Side-chain replacements in a minibinder against a BolA family transcriptional regulator

The binder covered a helical face of its target, a BolA family transcriptional regulator from Pseudomonadota, together with neighbouring loops and the edge of a strand. This surface presented an exposed leucine and a histidine among arginine, lysine and aspartate side chains. The binder, a 94-residue miniprotein, met it mainly through its first two helices. All structures and binding outcomes described here were computed, and none was measured experimentally.

Target sequence: MLHPEQVKSLIENVIPCEFVAVEGDGHHFFAQIVSAEFEGKNRLTRHRLIKDGLAAQLVSNELHALSISVAATPAEWAAKQSA

Starting binder sequence: GLNLDLSDLDEDEQEFVRVVAKQLELHAEDTIRENPGGVSRREINRVKRDMILFIKTELREARSFSRRQRRRMLRHLIRVFRELMRRLRRRLNQ

Folding the sequences together gives this model.
Amino acid sequence: MLHPEQVKSLIENVIPCEFVAVEGDGHHFFAQIVSAEFEGKNRLTRHRLIKDGLAAQLVSNELHALSISVAATPAEWAAKQSA
Amino acid sequence: GLNLDLSDLDEDEQEFVRVVAKQLELHAEDTIRENPGGVSRREINRVKRDMILFIKTELREARSFSRRQRRRMLRHLIRVFRELMRRLRRRLNQ
């Protein structure tokens, strides 16, 4: 069973990330992901990029459930913070 | 917003459906916002393909749920998909 810190590390190994925060209870994990690699990609493609990169862990049941609550570029994330 | 009656689902199933449905809704809203003069038929077909693939991928990789649970969640997500497609089609280039 994975812990949030391990899930964070897995996500950071999929693509370069400016920020990753993971919460979870060991059963279901929620991730906020900020990456320049999301530029030019629609919301659903961003989710797929991350999930495809974690496919081995998802198939092996090491990672049972991951919900991506935020998938944003640094510019999009900065705009939210300067509200 | 989406009006979802998820009372036939348990708490974990409801959370999954809400998260997936929200992303579909936001994608549709992004598409409408990016096309203020109306959405082309090509864009509507692209969004359709995007949503179908997203639903399939999310359910396939939700390994903590049984096949029966995933089937129930799929029925709700199909309703969401149909509603969002109706919204997009109302925005077809007028």

Trial 1 made the replacement E15S in the first helix of the starting binder, where Glu15 only grazed target His28 and Phe30. Predicted affinity was about that of the start, which remained the best design so far. Ser15 made the same marginal contacts, suggesting that the glutamate had contributed little.

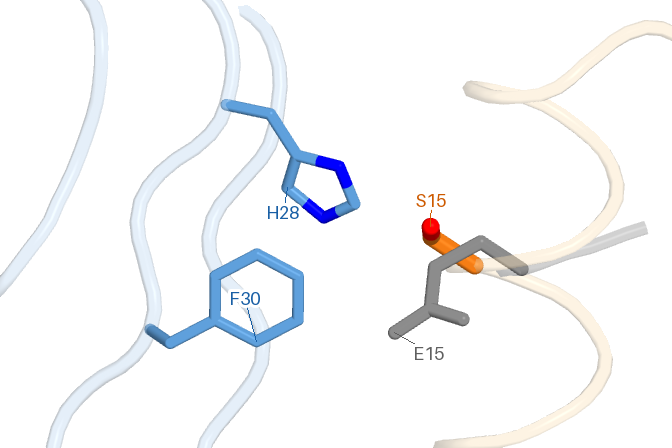
E15S beside target His28 and Phe30, with the old side chain in gray, the new one in orange and target residues in blue. Only one of the repeated predictions is pictured each time, with dashes for its possible hydrogen bonds; a bond that most other predictions lack is treated as absent in the text.

Trial 2, L53A, shortened a leucine in the second helix that lay against target Arg48. It left the modelled hold on the target about as it was, and was not kept. Ala53 had no lasting target contact, so the leucine's contact appeared dispensable.

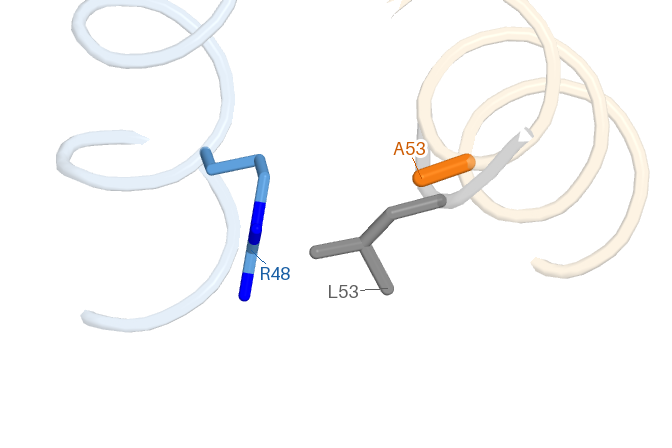
L53A beside target Arg48.

Trial 3, F54D, replaced a second-helix phenylalanine that rested on target Leu44 and His47. Predicted affinity decreased, and the replacement was dropped. The variant could not be placed reliably on the target. A small, charged side chain was probably a poor substitute for a ring covering this partly nonpolar patch.

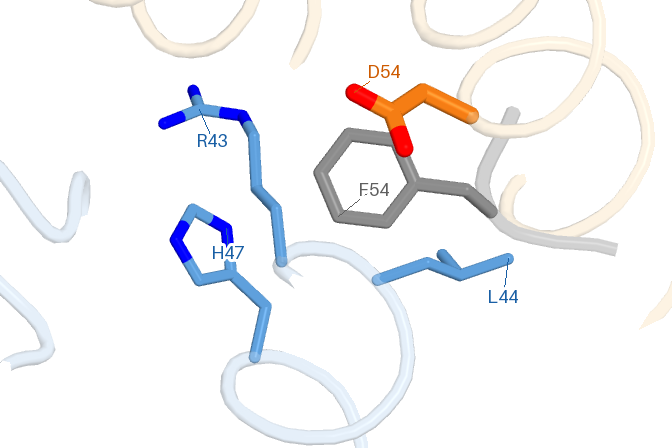
F54D with target Arg43, Leu44 and His47.

Trial 4, E61L, changed a second-helix glutamate that touched target Leu58 and sat near the like charge of target Asp52. Predicted affinity improved greatly, and the variant became the best design so far. Leu61 lay against target Lys51 and Ala55, and binder Thr57 gained contact with target Arg48. Relief of the repulsion between two carboxylates was the likely reason, possibly more than the new packing.

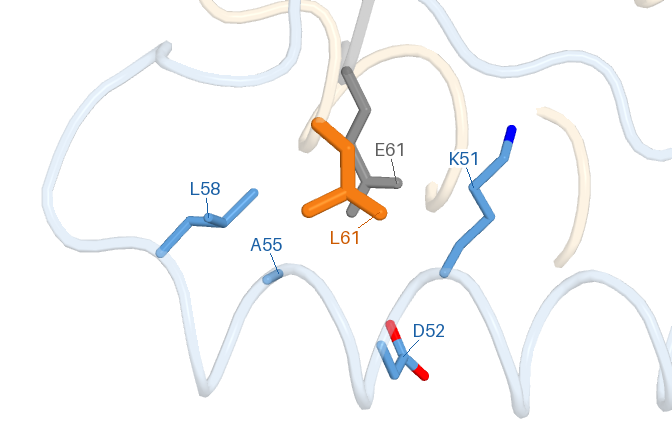
E61L with target Lys51, Asp52, Ala55 and Leu58.

Trial 5, M51D, replaced a second-helix methionine in contact with target Leu44. It left the computed hold far looser than in the best design so far, and was discarded. No dependable bound arrangement emerged. A carboxylate may have been costly to bury beside the leucine, or may have disturbed the binder's own packing.

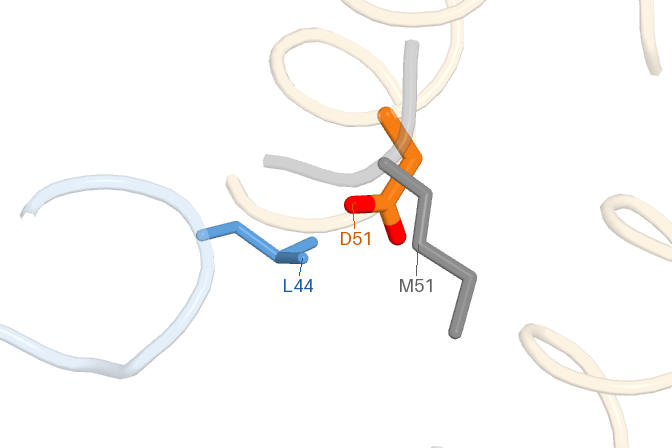
M51D near target Leu44, with the variant laid onto the earlier design's pose.

Trial 6 combined L26Q, L53E and T57S. Binder Leu26, in the first helix, had touched target Arg43, while Leu53 and Thr57 both met target Arg48. Predicted affinity decreased, and the set was not kept. Gln26 lay along Arg43 and hydrogen-bonded to it, Glu53 stayed against Arg48, and Ser57 hydrogen-bonded to target Asp52. The new polar bonds may not have repaid the loss of nonpolar surface, but no single replacement could be blamed.

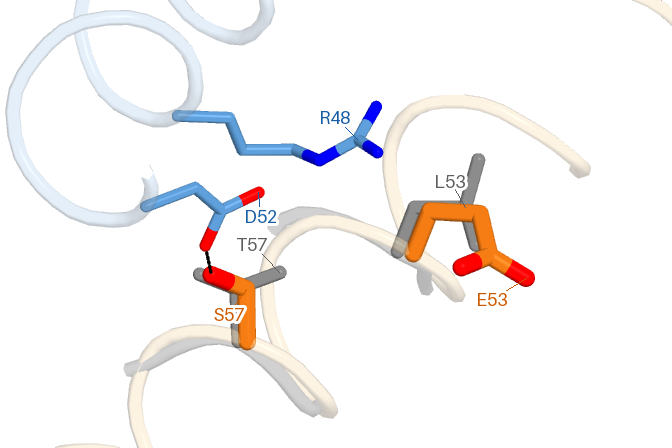
T57S and L53E with target Arg48 and Asp52.

Trial 7, F54Y, added a hydroxyl to the binder ring that now contacted target Leu44, His47 and Arg48. Predicted affinity improved, and F54Y joined E61L in the best design so far. Tyr54 touched the same residues, so the contacts did not explain the gain. A ring with a polar tip may suit a patch where a leucine borders polar side chains.

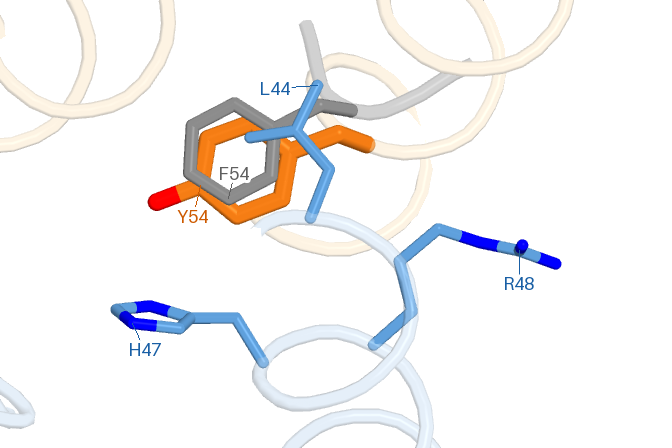
F54Y with target Leu44, His47 and Arg48.

Trial 8, D30S, replaced a first-helix aspartate that formed a salt bridge with target Arg43. It left the predicted hold far looser, and Asp30 was retained. Ser30 made no persistent target contact. Being shorter and neutral, serine presumably could not stand in for the charge pair.

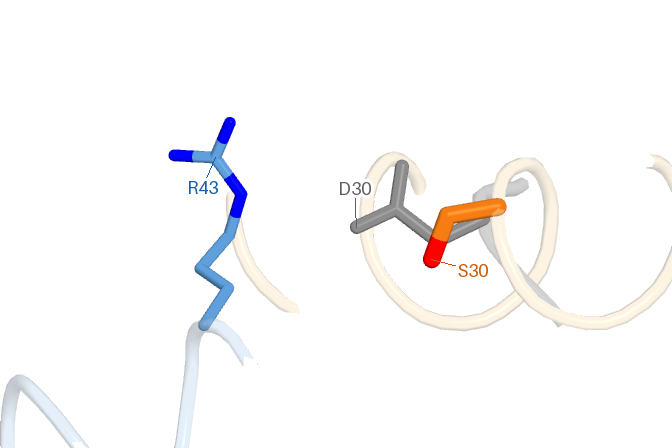
D30S beside target Arg43.

Trial 9 combined L24M, L53E and T57D. Binder Leu24, in the first helix, had brushed target Leu44, Leu53 and Thr57 had leaned on target Arg48, and Thr57 had also hydrogen-bonded to target Asp52. Computed affinity decreased sharply, and the set was dropped. Met24 and Glu53 made only slight contact, while Asp57 formed a salt bridge with Arg48 but lay near Asp52. Binder Met51 lost its contact with Leu44, and binder Tyr54 its contact with Arg48. Repulsion and lost packing may together have outweighed the new bridge.

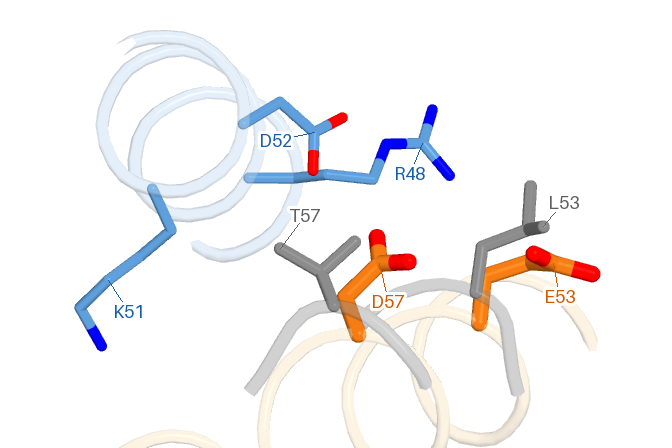
T57D and L53E with target Arg48, Lys51 and Asp52.

Trial 10 combined E15S, Q23D and E58Q. Binder Glu15 had no stable target contact, Gln23 in the first helix lay against target His47 and hydrogen-bonded to it, and Glu58 in the second formed a salt bridge with target Lys51. Predicted affinity improved over the best design so far, and all three replacements were carried forward. Asp23 kept the His47 interactions and took over the bridge to Lys51, while Ser15 and Gln58 only skimmed the target. Binder Val19 gained contact with target Ala65, although binder Met51 lost its contact with target Leu44 and binder Arg60 its bridge to target Asp52. Relocating the negative charge plausibly helped, but this trial alone could not apportion the credit.

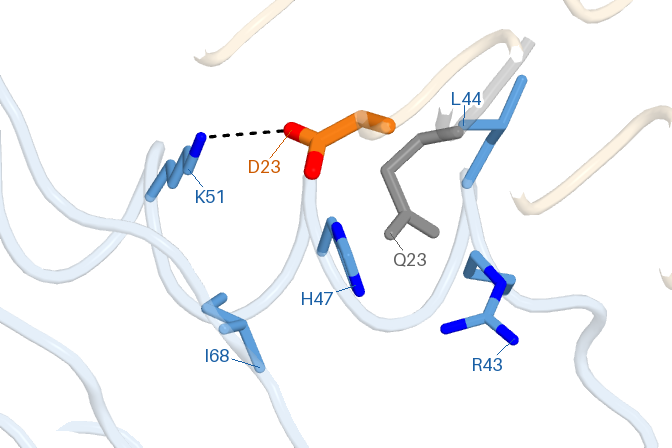
Q23D with target Arg43, Leu44, His47, Lys51 and Ile68.

Trial 11, D23Q, restored glutamine in place of the aspartate that engaged target His47 and Lys51. It left the modelled hold far looser, and Asp23 stayed. Gln23 still touched His47 but had neither the hydrogen bond nor the salt bridge, and a new hydrogen bond from binder Gln58 to Lys51 evidently did not compensate. This single reversal showed that Asp23 mattered in this background, probably as a charge partner for the lysine.

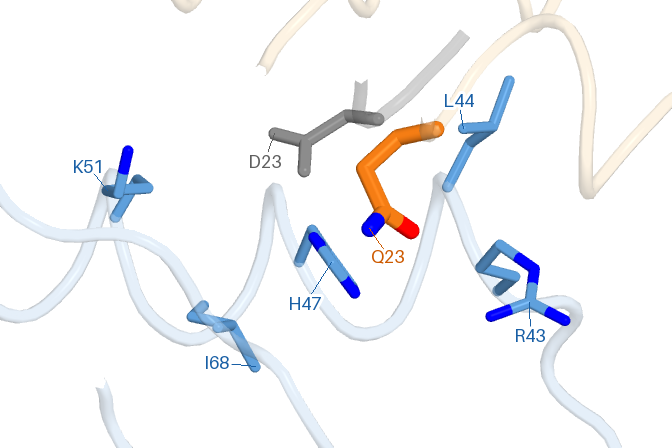
D23Q with target Arg43, Leu44, His47, Lys51 and Ile68.

Trial 12, T57S, removed a methyl group from a threonine that by now only grazed target Arg48. Predicted affinity was maintained, and the best design so far was unchanged. Ser57 made the same faint contact. This hinted that the loss in trial 6 involved the other replacements, although the background differed.

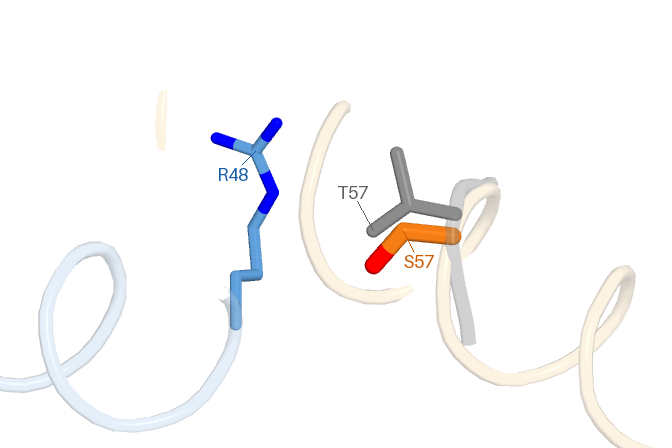
T57S beside target Arg48.

Trial 13 combined S15E, H27Y and Q58R. Binder Ser15 had lightly touched target His27, His64 and Ala65. The binder's own His27, in the first helix, had rested on target Asn42 and Leu44, and Gln58 had skimmed target Arg48, Lys51 and Asp52. Predicted affinity diminished, and the set was not kept. Glu15 hydrogen-bonded to target His28 and Tyr27 to Asn42, but Arg58 brought a positive charge beside Lys51, which lost its bridge to binder Asp23. That repulsion was a plausible cause, though it was not isolated.

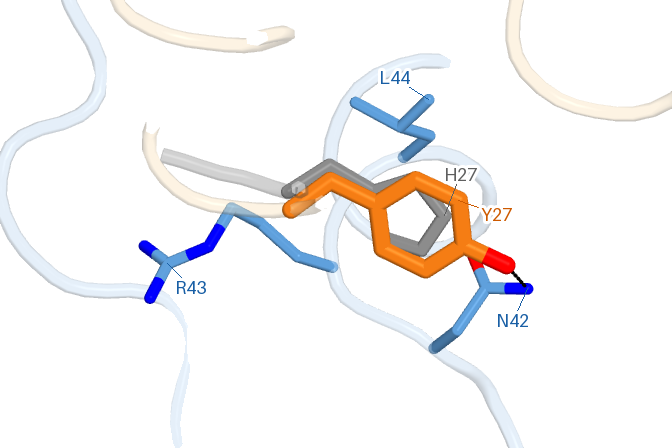
Binder H27Y with target Asn42, Arg43 and Leu44.

Trial 14 applied D30S to the newer background, where binder Asp30 still paired with target Arg43. It left the computed hold far looser and was discarded. Ser30 again found no steady partner, and binder Asp23 lost its packing against target His47, although binder Tyr54 gained a hydrogen bond to target Lys51. The agreement between two backgrounds strengthened the inference that the Arg43 bridge anchored the interface.

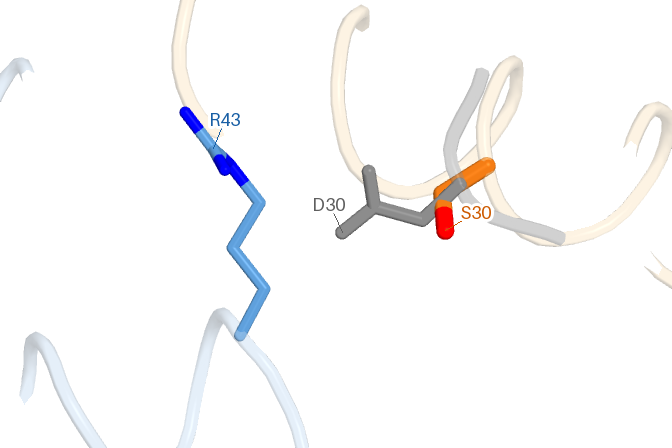
D30S with target Arg43.

Trial 15, Y54I, put a branched aliphatic side chain in place of the ring covering target Leu44, His47 and Arg48. Predicted affinity decreased greatly, and Tyr54 was retained. The variant had no reliable placement on the target. Taken with the other variants at this position, the result suggested that hydrophobicity was not enough without the reach and flat face of a ring.

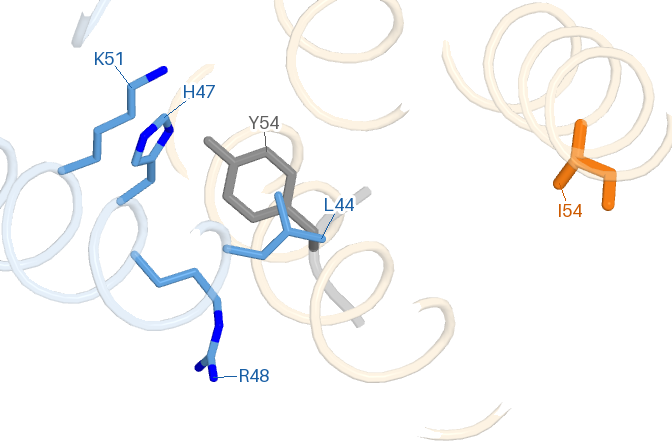
Y54I with target Leu44, His47, Arg48 and Lys51, with the variant laid onto the earlier design's pose.

Trial 16, R33Y, replaced a first-helix arginine lying near the like charge of target Arg43. Predicted affinity was retained, and the replacement was not adopted. Tyr33 made no consistent target contact. Any repulsion removed was apparently small, perhaps because binder Asp30 already offset the charge on Arg43.

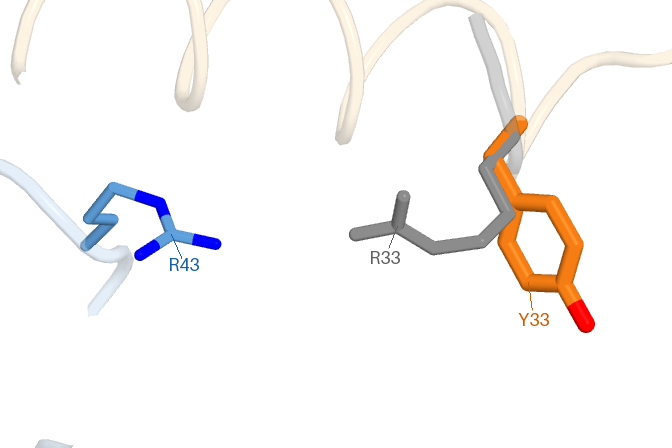
R33Y beside target Arg43.

Trial 17, D23Y, replaced the aspartate bonded to target His47 and Lys51 with a large aromatic residue. It left the predicted hold far looser and was dropped. Tyr23 lay against His47 and hydrogen-bonded to the backbone of target Ile68, but the salt bridge was gone and the binder shifted on the target. Lost charge and added bulk probably both contributed.

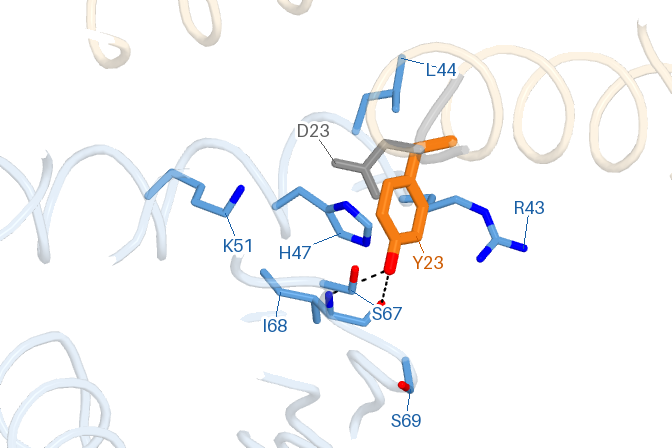
D23Y with target residues including His47, Lys51 and Ile68.

Trial 18, L61Q, replaced the leucine that now touched target Asp52 and Ala55. Modelled affinity was maintained, and Leu61 stayed in the best design so far. Gln61 hydrogen-bonded to Asp52 and kept contact with Ala55. Because glutamine resembles glutamate without the charge, this supported charge removal as the source of the gain in trial 4.

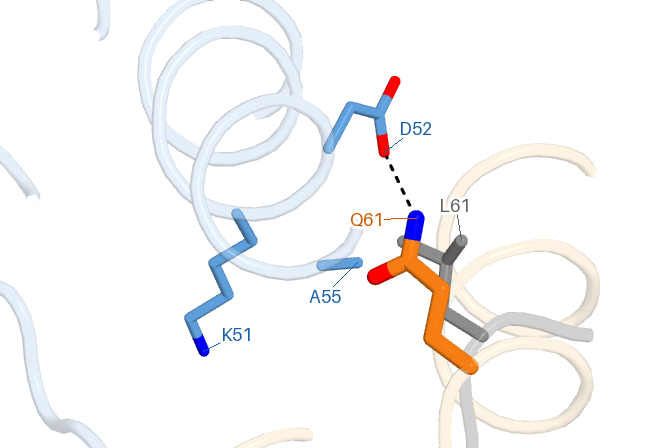
L61Q with target Lys51, Asp52 and Ala55.

Trial 19, S15F, enlarged the serine that brushed target His27, His64 and Ala65. Predicted affinity stayed about level, and the replacement was not adopted. Phe15 settled against target His28, Phe30 and Ala65, and hydrogen bonds appeared elsewhere, but binder Asp23 lost its bridge to target Lys51. The gains and losses may have cancelled.

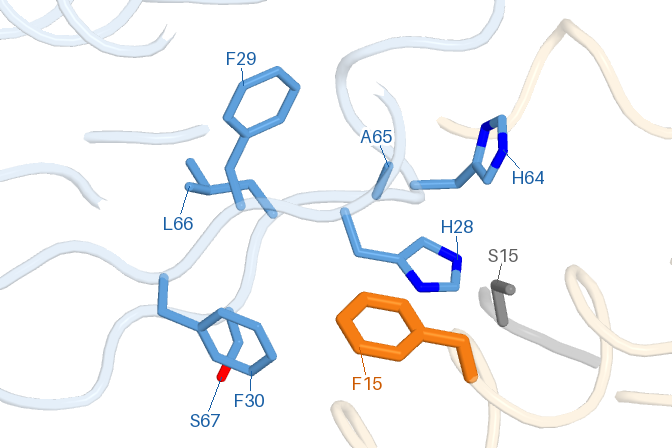
S15F with target residues including His28, Phe30, His64 and Ala65.

The best design overall was that of trial 10, which carried E15S, Q23D, F54Y, E58Q and E61L. Its predicted binding was far better than that of the start, and its interface was modelled with confidence.

Final binder sequence: GLNLDLSDLDEDEQSFVRVVAKDLELHAEDTIRENPGGVSRREINRVKRDMILYIKTQLRLARSFSRRQRRRMLRHLIRVFRELMRRLRRRLNQ

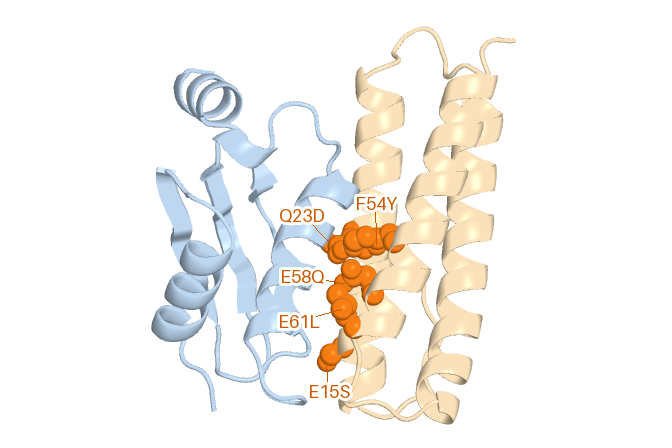
The whole final complex, with the target in pale blue, the binder in pale orange and the side chains that differ from the start as orange spheres.

Against this target, the predictions favored three main anchors on the binder: an aspartate at position 30 paired with target Arg43, an aspartate at 23 engaging target His47 and Lys51, and an aromatic ring at 54, preferably tyrosine, over target Leu44, His47 and Arg48. They also favored a neutral side chain at 61, beside target Asp52, where leucine and glutamine served about equally. Binder Leu26 and His27 added packing around target Asn42, Arg43 and Leu44, but neither was varied alone. Binder positions 15, 33, 53 and 57 tolerated the single replacements tried. The predictions disfavored losing either anchoring aspartate or the ring, and placing an acid at 51, 54 or 61. Less certainly, since the evidence came from combined replacements, they also disfavored acids at 53 and 57 and a positive charge at 58 next to target Lys51.